# Designing a minibinder against the helical surface of ZapA

The surface this binder covers is helical, with aromatic and leucine side chains lying among glutamates and lysines. It belongs to the cell division protein ZapA from Bacillota.

The target sequence is: MEKEPDVTRVKVEICGENYYIKGSASEEYIKQLAKYVDQKMKLLLKLNPRLSRINLAVLTALNIADEYFKLKAEYEEFLELFDEEKSR

The starting minibinder, 92 residues long, is: GEEEEQELIEILARVFIRMLKRNAESAVRFIASLRQAAKGNPEKLEFLRKIIREVARRDRSGKIVANAYEIAKNSDDEILRELAAFIEETLQ

This is the structural model for those sequences.
Amino acid sequence: MEKEPDVTRVKVEICGENYYIKGSASEEYIKQLAKYVDQKMKLLLKLNPRLSRINLAVLTALNIADEYFKLKAEYEEFLELFDEEKSR
Amino acid sequence: GEEEEQELIEILARVFIRMLKRNAESAVRFIASLRQAAKGNPEKLEFLRKIIREVARRDRSGKIVANAYEIAKNSDDEILRELAAFIEETLQ
């Protein structure tokens, strides 16, 4: 029978608003995530100052998803090239 | 051992060069992510430095490394600018 993991509760500020984040990750990691999202949102807001908060959040999520898929594609390329060079 | 490590460094350097030739901006982003993941681990950071030195050794004209450095240095992304500093420290 597995017990629930301990949870961490962290207050973070993202683009001018406070959030209370609960999770199993460390406080340091949660604050790192919040800082990353905050920087993305502030940049997007600067480029598009009239964005509603909800649209800003959606656009931020899309930008992060784009980064994820691009990094995943780069990793897949790395594995392909590594197999080729290792076989030489 | 030492021989196996050097062989791996040479393989990885050739891979990095091919990625940089194919799409320098994407490759720089990938390498920056490796440095970011290694942050706080001196052994992983030193391994990455060995690969970068091997890339520089193989880059006879210096154009591959110079282009990667300029992309990283001129980026709006702090993680990429940190890679530029890392490259500069590694190769000075």

Binder helix 1 lies along target F78, L81, F82 and the nearby glutamates. Helix 2 meets target L71, E74, Y75 and F78, while helix 5 reaches target Y36. All structures and binding effects here are computed, and none has been tested in an experiment. Each variant is compared with the parent sequence, meaning the best design so far.

## Helices 1 and 2

What happens with F16->M and R18->I in binder helix 1?

Predicted binding is much weaker. In the parent, binder F16 only grazes target F78, while R18 rests against target L81 and forms salt bridges with E84 and E85. Isoleucine cannot pair with those acids, a plausible cost, but the variant has no reliably modelled placement and the mutations' effects cannot be separated.

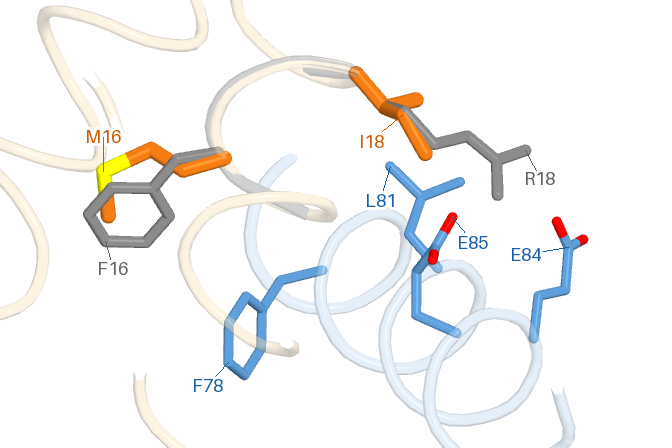
R18->I and F16->M are overlaid on the parent's pose near target F78, L81, E84 and E85, with old side chains gray, new ones orange and target residues blue. Here and below, any dashes link polar atoms that lie close in one sampled model; some don't hold up in repeat predictions, and the text doesn't count them.

How does the binder fare with L12->R in helix 1 and F30->N in helix 2?

Computed binding goes down sharply. Binder L12 normally contacts target F78 and F82, and binder F30 covers target E74, Y75 and F78. Polar replacements probably suit this aromatic patch poorly, though the new complex is too uncertain to inspect.

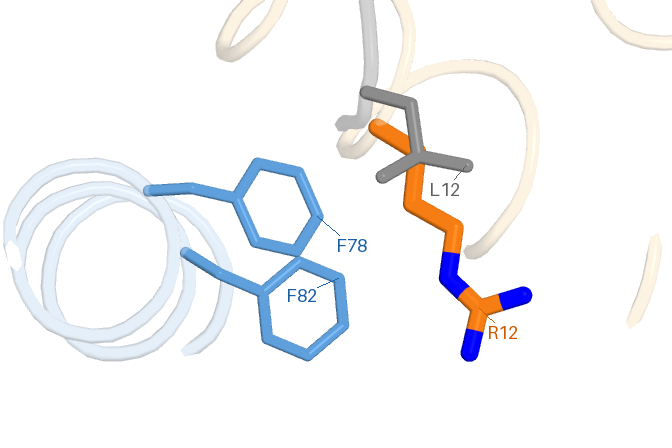
L12->R is shown on the parent's pose beside target F78 and F82.

What do S33->A and Q36->F do in binder helix 2?

The modelled interface improves, and both mutations enter the parent sequence. Alanine keeps serine's contact with target L71, while phenylalanine settles against target Q32, which glutamine only brushes. Elsewhere, binder D77 gains a hydrogen bond to target Y36, and binder E78 a salt bridge with target K35. The pair may seat this side of the binder better.

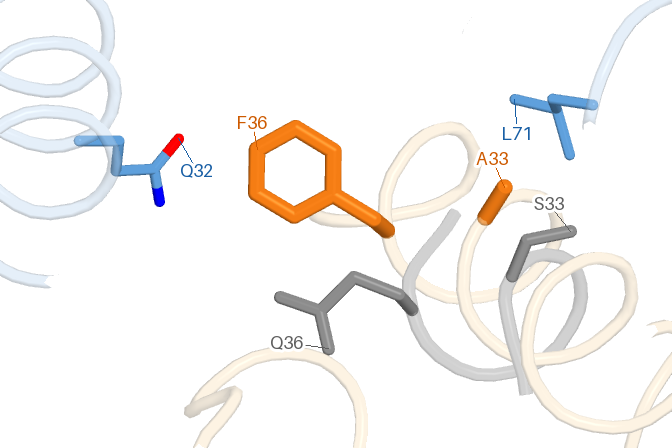
S33->A and Q36->F appear with target Q32 and L71.

What follows from A27->G, also in binder helix 2?

Predicted binding is stronger, so the glycine is carried forward. It gives up alanine's marginal contact with target E74, but binder S26 now hydrogen bonds to that glutamate, and binder R29 lies against target K70 and E74. Removing a methyl group may let these neighbours fit more closely.

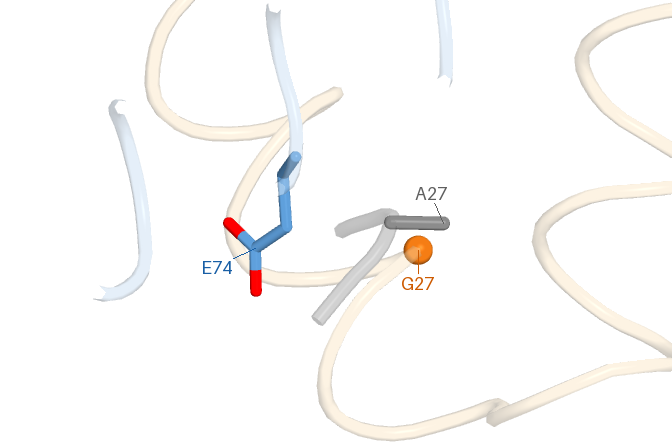
A27->G is shown beside target E74.

## Polar positions and their neighbours

What is the effect of S26->H in binder helix 2 with D76->W in a loop?

The modelled interface deteriorates badly. Histidine still touches target E74 but lacks serine's hydrogen bond. Tryptophan keeps aspartate's contact with target L43 and also reaches L47. Either the lost bond or the added bulk could be responsible, and wider hydrophobic contact does not rescue the pair.

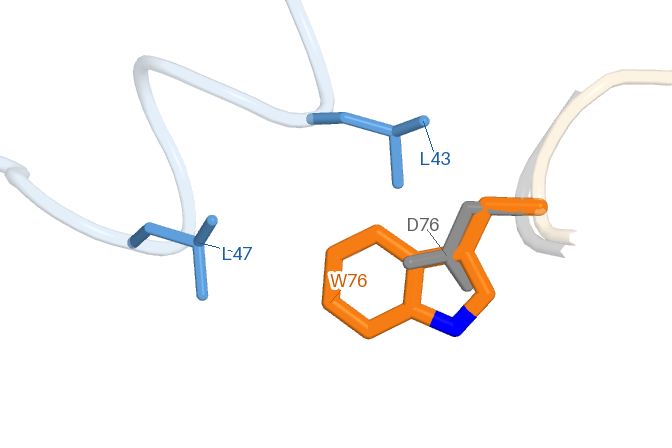
D76->W is drawn with target L43 and L47.

What if binder helix 2 carries R29->K and F30->K?

Computed binding falls steeply, and no dependable complex emerges. In the parent, binder R29 forms a salt bridge with target E74, and binder F30 lies against target E74, Y75 and F78. Lysine preserves the charge at position 29 but replaces an aromatic ring at 30, making the latter the likelier, though unproven, cause.

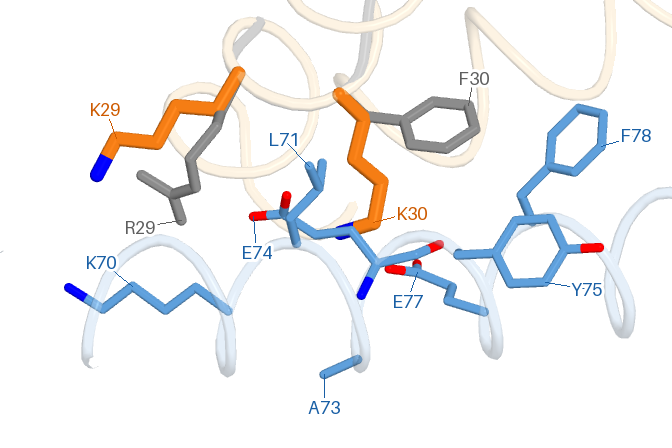
F30->K and R29->K are overlaid on the parent's pose near target K70, L71, E74, Y75 and F78.

What does R22->L in binder helix 1 do alone?

Predicted binding is far weaker. Arginine's salt bridge with target E77 disappears, and leucine finds no lasting partner. The binder also shifts, separating its M19 from target E74 and its D76 from target L43. This suggests that the charge pair helps hold the whole binder in register.

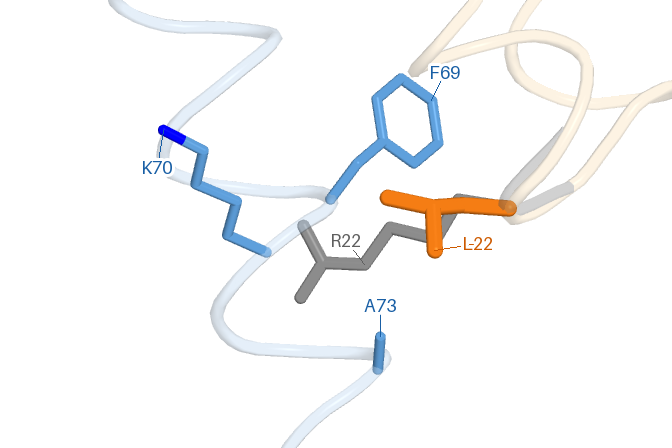
R22->L is shown near target F69, K70 and A73, with the parent binder laid onto the variant's pose.

How do R18->N in binder helix 1 and E78->Y in helix 5 work together?

Computed binding goes down. Asparagine stays against target L81 and hydrogen bonds to E85, but the salt bridges with E84 and E85 are gone. Tyrosine spreads over target K35, Y36 and Q39 and makes a backbone hydrogen bond with Q39, giving up glutamate's salt bridge with K35. Neutral contacts apparently fail to repay the lost charge pairing.

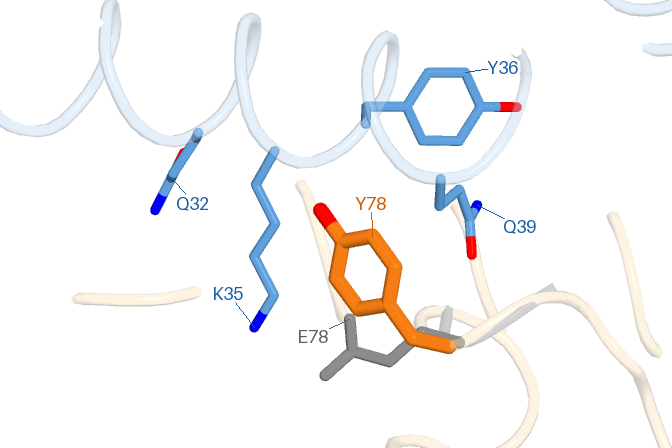
E78->Y appears among target Q32, K35, Y36 and Q39.

What about R22->E in binder helix 1 with I79->V in helix 5?

The modelled interface deteriorates severely, leaving the binder's placement uncertain. Glutamate puts a negative charge where arginine pairs with target E77, so repulsion is a reasonable explanation. Valine also shortens the side chain that meets target Y36, and its share of the loss is unknown.

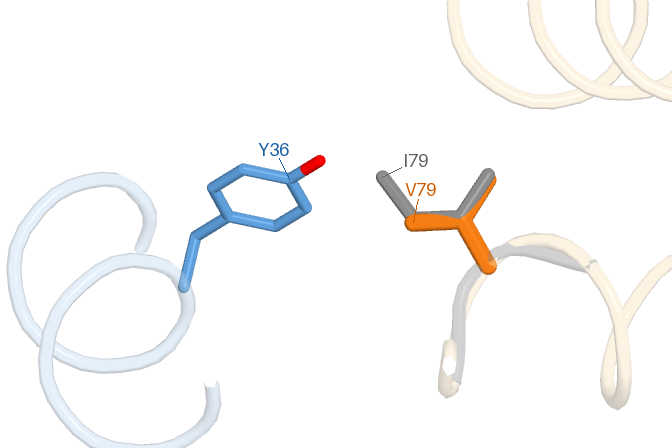
I79->V is shown on the parent's pose next to target Y36.

## The central patch and its flanks

How does M19->I in binder helix 1 turn out?

Predicted binding is weaker. Isoleucine touches target E74 and F78 as methionine does, but binder S26 and R29 no longer nestle against target E74, and R29 loses its salt bridge there. A stiffer, branched side chain may disturb the fit of neighbouring helix 2, despite added contacts elsewhere.

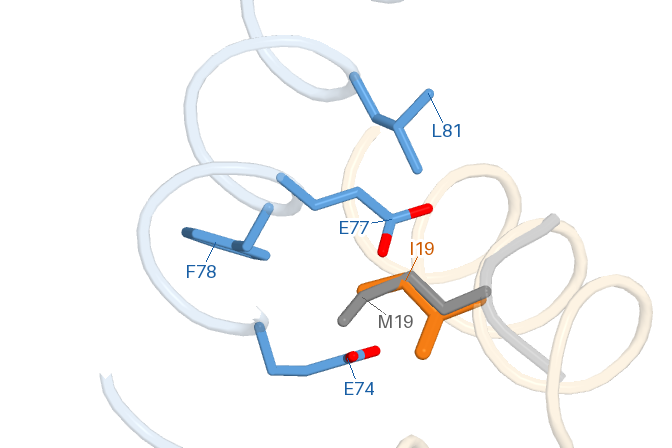
M19->I is drawn with target E74, E77, F78 and L81.

What comes of R29->N in binder helix 2 and D77->Q in the loop?

The modelled interface deteriorates. Asparagine replaces arginine's salt bridge to target E74 with a hydrogen bond. Glutamine only skims the surface where aspartate hydrogen bonds to target Y36 and pairs with K40. Both mutations remove like-charge neighbours of target K70 or E67, but the lost attractions seem to matter more.

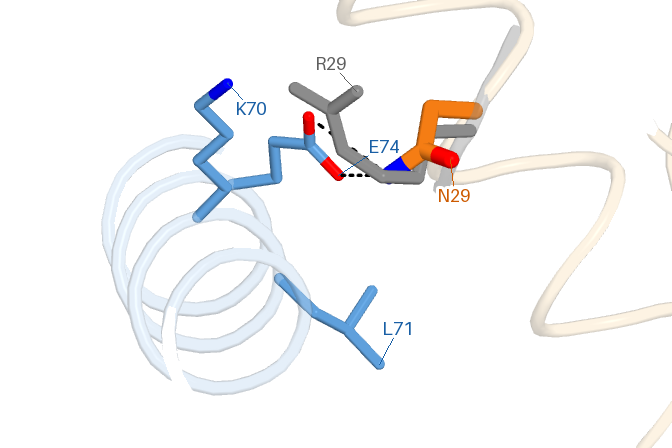
R29->N appears beside target K70, L71 and E74.

Where do F30->L in binder helix 2 and E78->K in helix 5 lead?

Computed binding goes down a long way. Leucine retains contact with target E74 and F78 but misses Y75. Lysine loses glutamate's salt bridge with target K35 and its hydrogen bond to Q39. The reversed charge probably suits that site poorly, although the smaller side chain at binder position 30 may contribute.

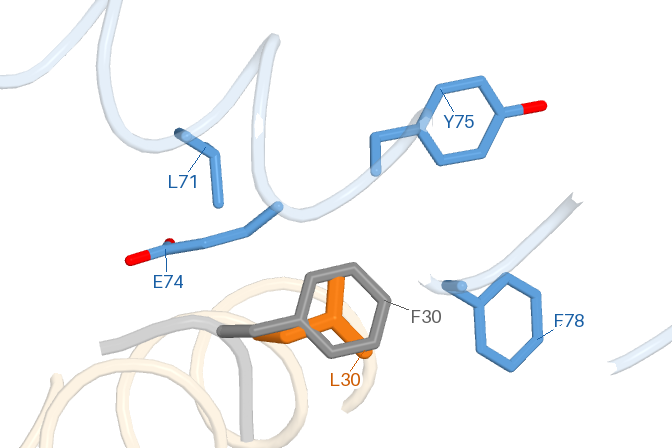
F30->L is shown with target L71, E74, Y75 and F78.

And if F30->L comes with L8->G in binder helix 1?

Predicted binding is weaker. Here the new leucine reaches target E74, Y75 and F78, as phenylalanine does, while glycine abandons the contact between binder L8 and target F82. Less hydrophobic cover or a more flexible helix could explain the result, but neither mutation is tested alone.

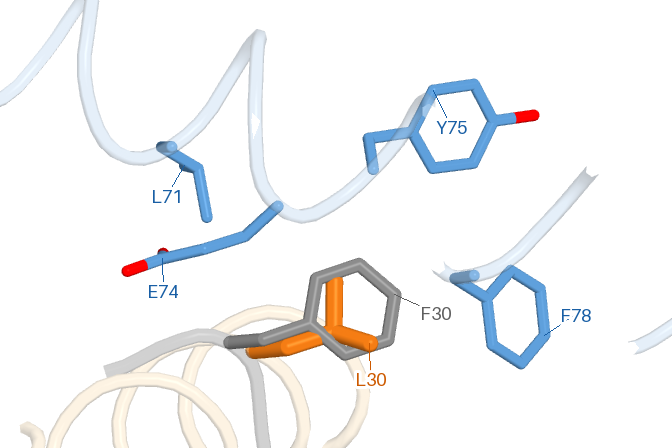
Target L71, E74, Y75 and F78 are drawn around the binder's F30->L.

What changes with F36->W in binder helix 2?

Computed binding stays about level, and the parent sequence keeps phenylalanine. Tryptophan makes only glancing contact with target Q32, where phenylalanine sits closely, while binder R29 gains contact with target L71. The larger ring offers no evident advantage.

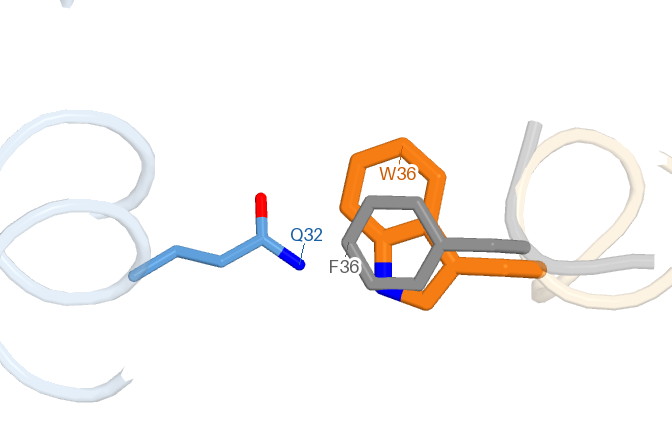
F36->W is shown next to target Q32.

## Helix 1's charged face, helix 2 and helix 5

How does binder helix 1 respond to R18->H?

The modelled interface deteriorates greatly. Histidine remains against target L81 but forms no salt bridge with E84 or E85. Binder M19 and R29 also lose close contact with target E74. Shorter than arginine and mostly uncharged, histidine probably lacks both the reach and the charge this acidic site favors.

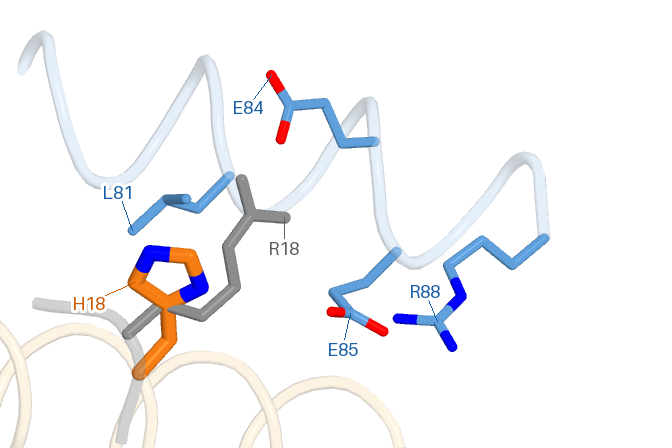
R18->H appears with target L81, E84, E85 and R88.

What results from L80->E and A84->G in binder helix 5?

Computed binding goes up, and both mutations join the parent sequence. Neither position makes sustained contact with the target, before or after. Elsewhere, target L71 gains contact with binder R29 and loses it with binder A33. These contacts do not explain the gain, which may be indirect.

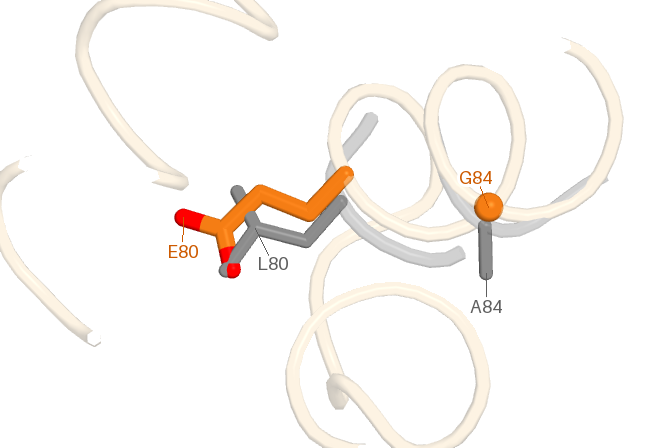
L80->E and A84->G are shown with no target residue near enough to draw.

What happens when binder helix 2 takes F30->L and F36->Y?

Predicted binding is weaker. Tyrosine keeps the contact with target Q32 and adds a hydrogen bond to it, while leucine holds target E74 and F78 but loses Y75. Every variant containing F30->L fares worse than its parent, suggesting a preference for the ring, though another mutation always accompanies it.

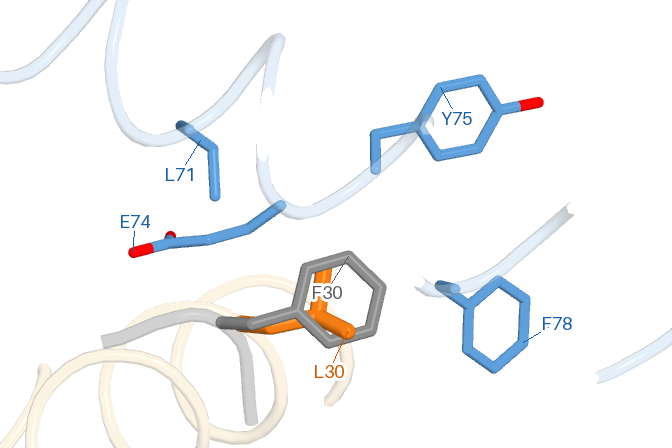
F30->L is drawn alongside target L71, E74, Y75 and F78.

How does R18->K in binder helix 1 compare?

Predicted binding is essentially unchanged, and arginine stays in the parent sequence. Lysine keeps the contact with target L81 and the salt bridge with E85, though it loses the pairing with E84 and lies near the like charge of target R88. A long, positive side chain appears sufficient here.

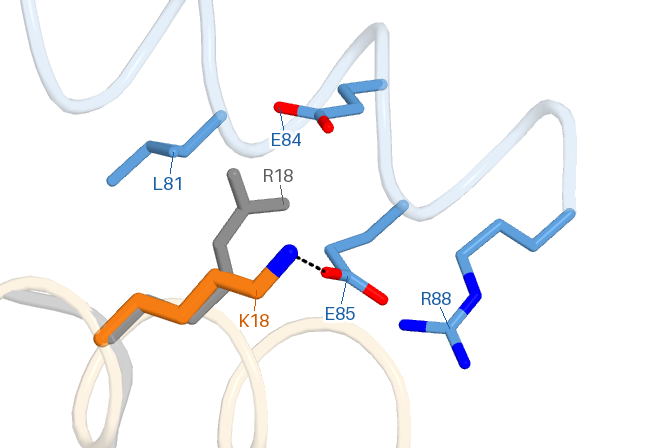
R18->K is shown beside target L81, E84, E85 and R88.

What do R14->E and R18->Y do in binder helix 1?

Computed binding drops heavily, and the binder cannot be placed with confidence. In the parent, both arginines pair with target E85, and binder R18 also pairs with target E84. An acid and a neutral ring would remove that attraction and might add repulsion.

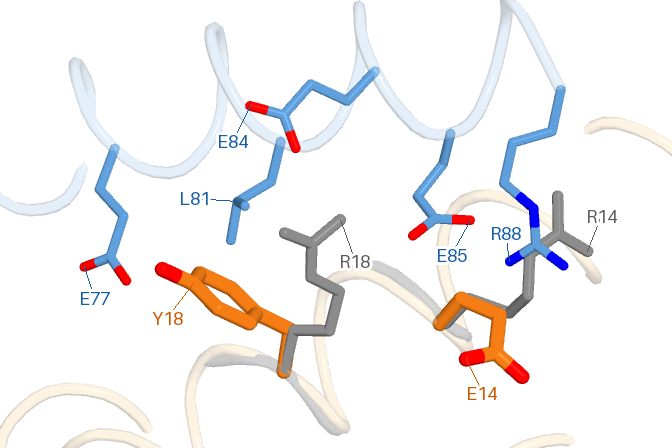
R18->Y and R14->E are overlaid on the parent's pose near target E77, L81, E84, E85 and R88.

## The whole interface

The best design overall is the variant that adds L80->E and A84->G to S33->A, Q36->F and A27->G. Its predicted binding is much stronger than the starting design's, and its interface is modelled with confidence.

Its sequence is: GEEEEQELIEILARVFIRMLKRNAESGVRFIAALRFAAKGNPEKLEFLRKIIREVARRDRSGKIVANAYEIAKNSDDEIERELGAFIEETLQ

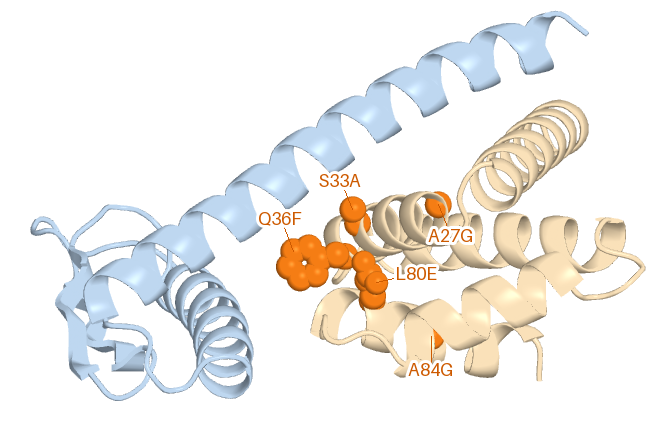
The final complex shows the target in pale blue and the binder in pale orange, with side chains that differ from the start as orange spheres.

The predictions favor a hydrophobic centre bordered by matched charges. Binder L8, I11, L12, V15 and M19 cover the patch around target F78, L81 and F82, and binder F30 extends that cover to target Y75. Methionine is preferred to isoleucine at binder position 19, and phenylalanine appears preferable at 30.

Along the target's acidic edge, the predictions favor arginine or lysine at binder position 18 and arginine at 22, with less direct support for binder R14, R29 and the hydrogen-bonding S26. On the other flank, binder F36 meets target Q32, binder I79 meets target Y36, and the acidic binder D77 and E78 pair with target K40 and K35. Positions without direct contact also matter: binder G27 is favored, as are E80 and G84 together.

The changes to avoid, by these predictions, are neutralizing or reversing the paired charges, putting polar residues into the hydrophobic centre, and trading an existing salt bridge or hydrogen bond for extra bulk.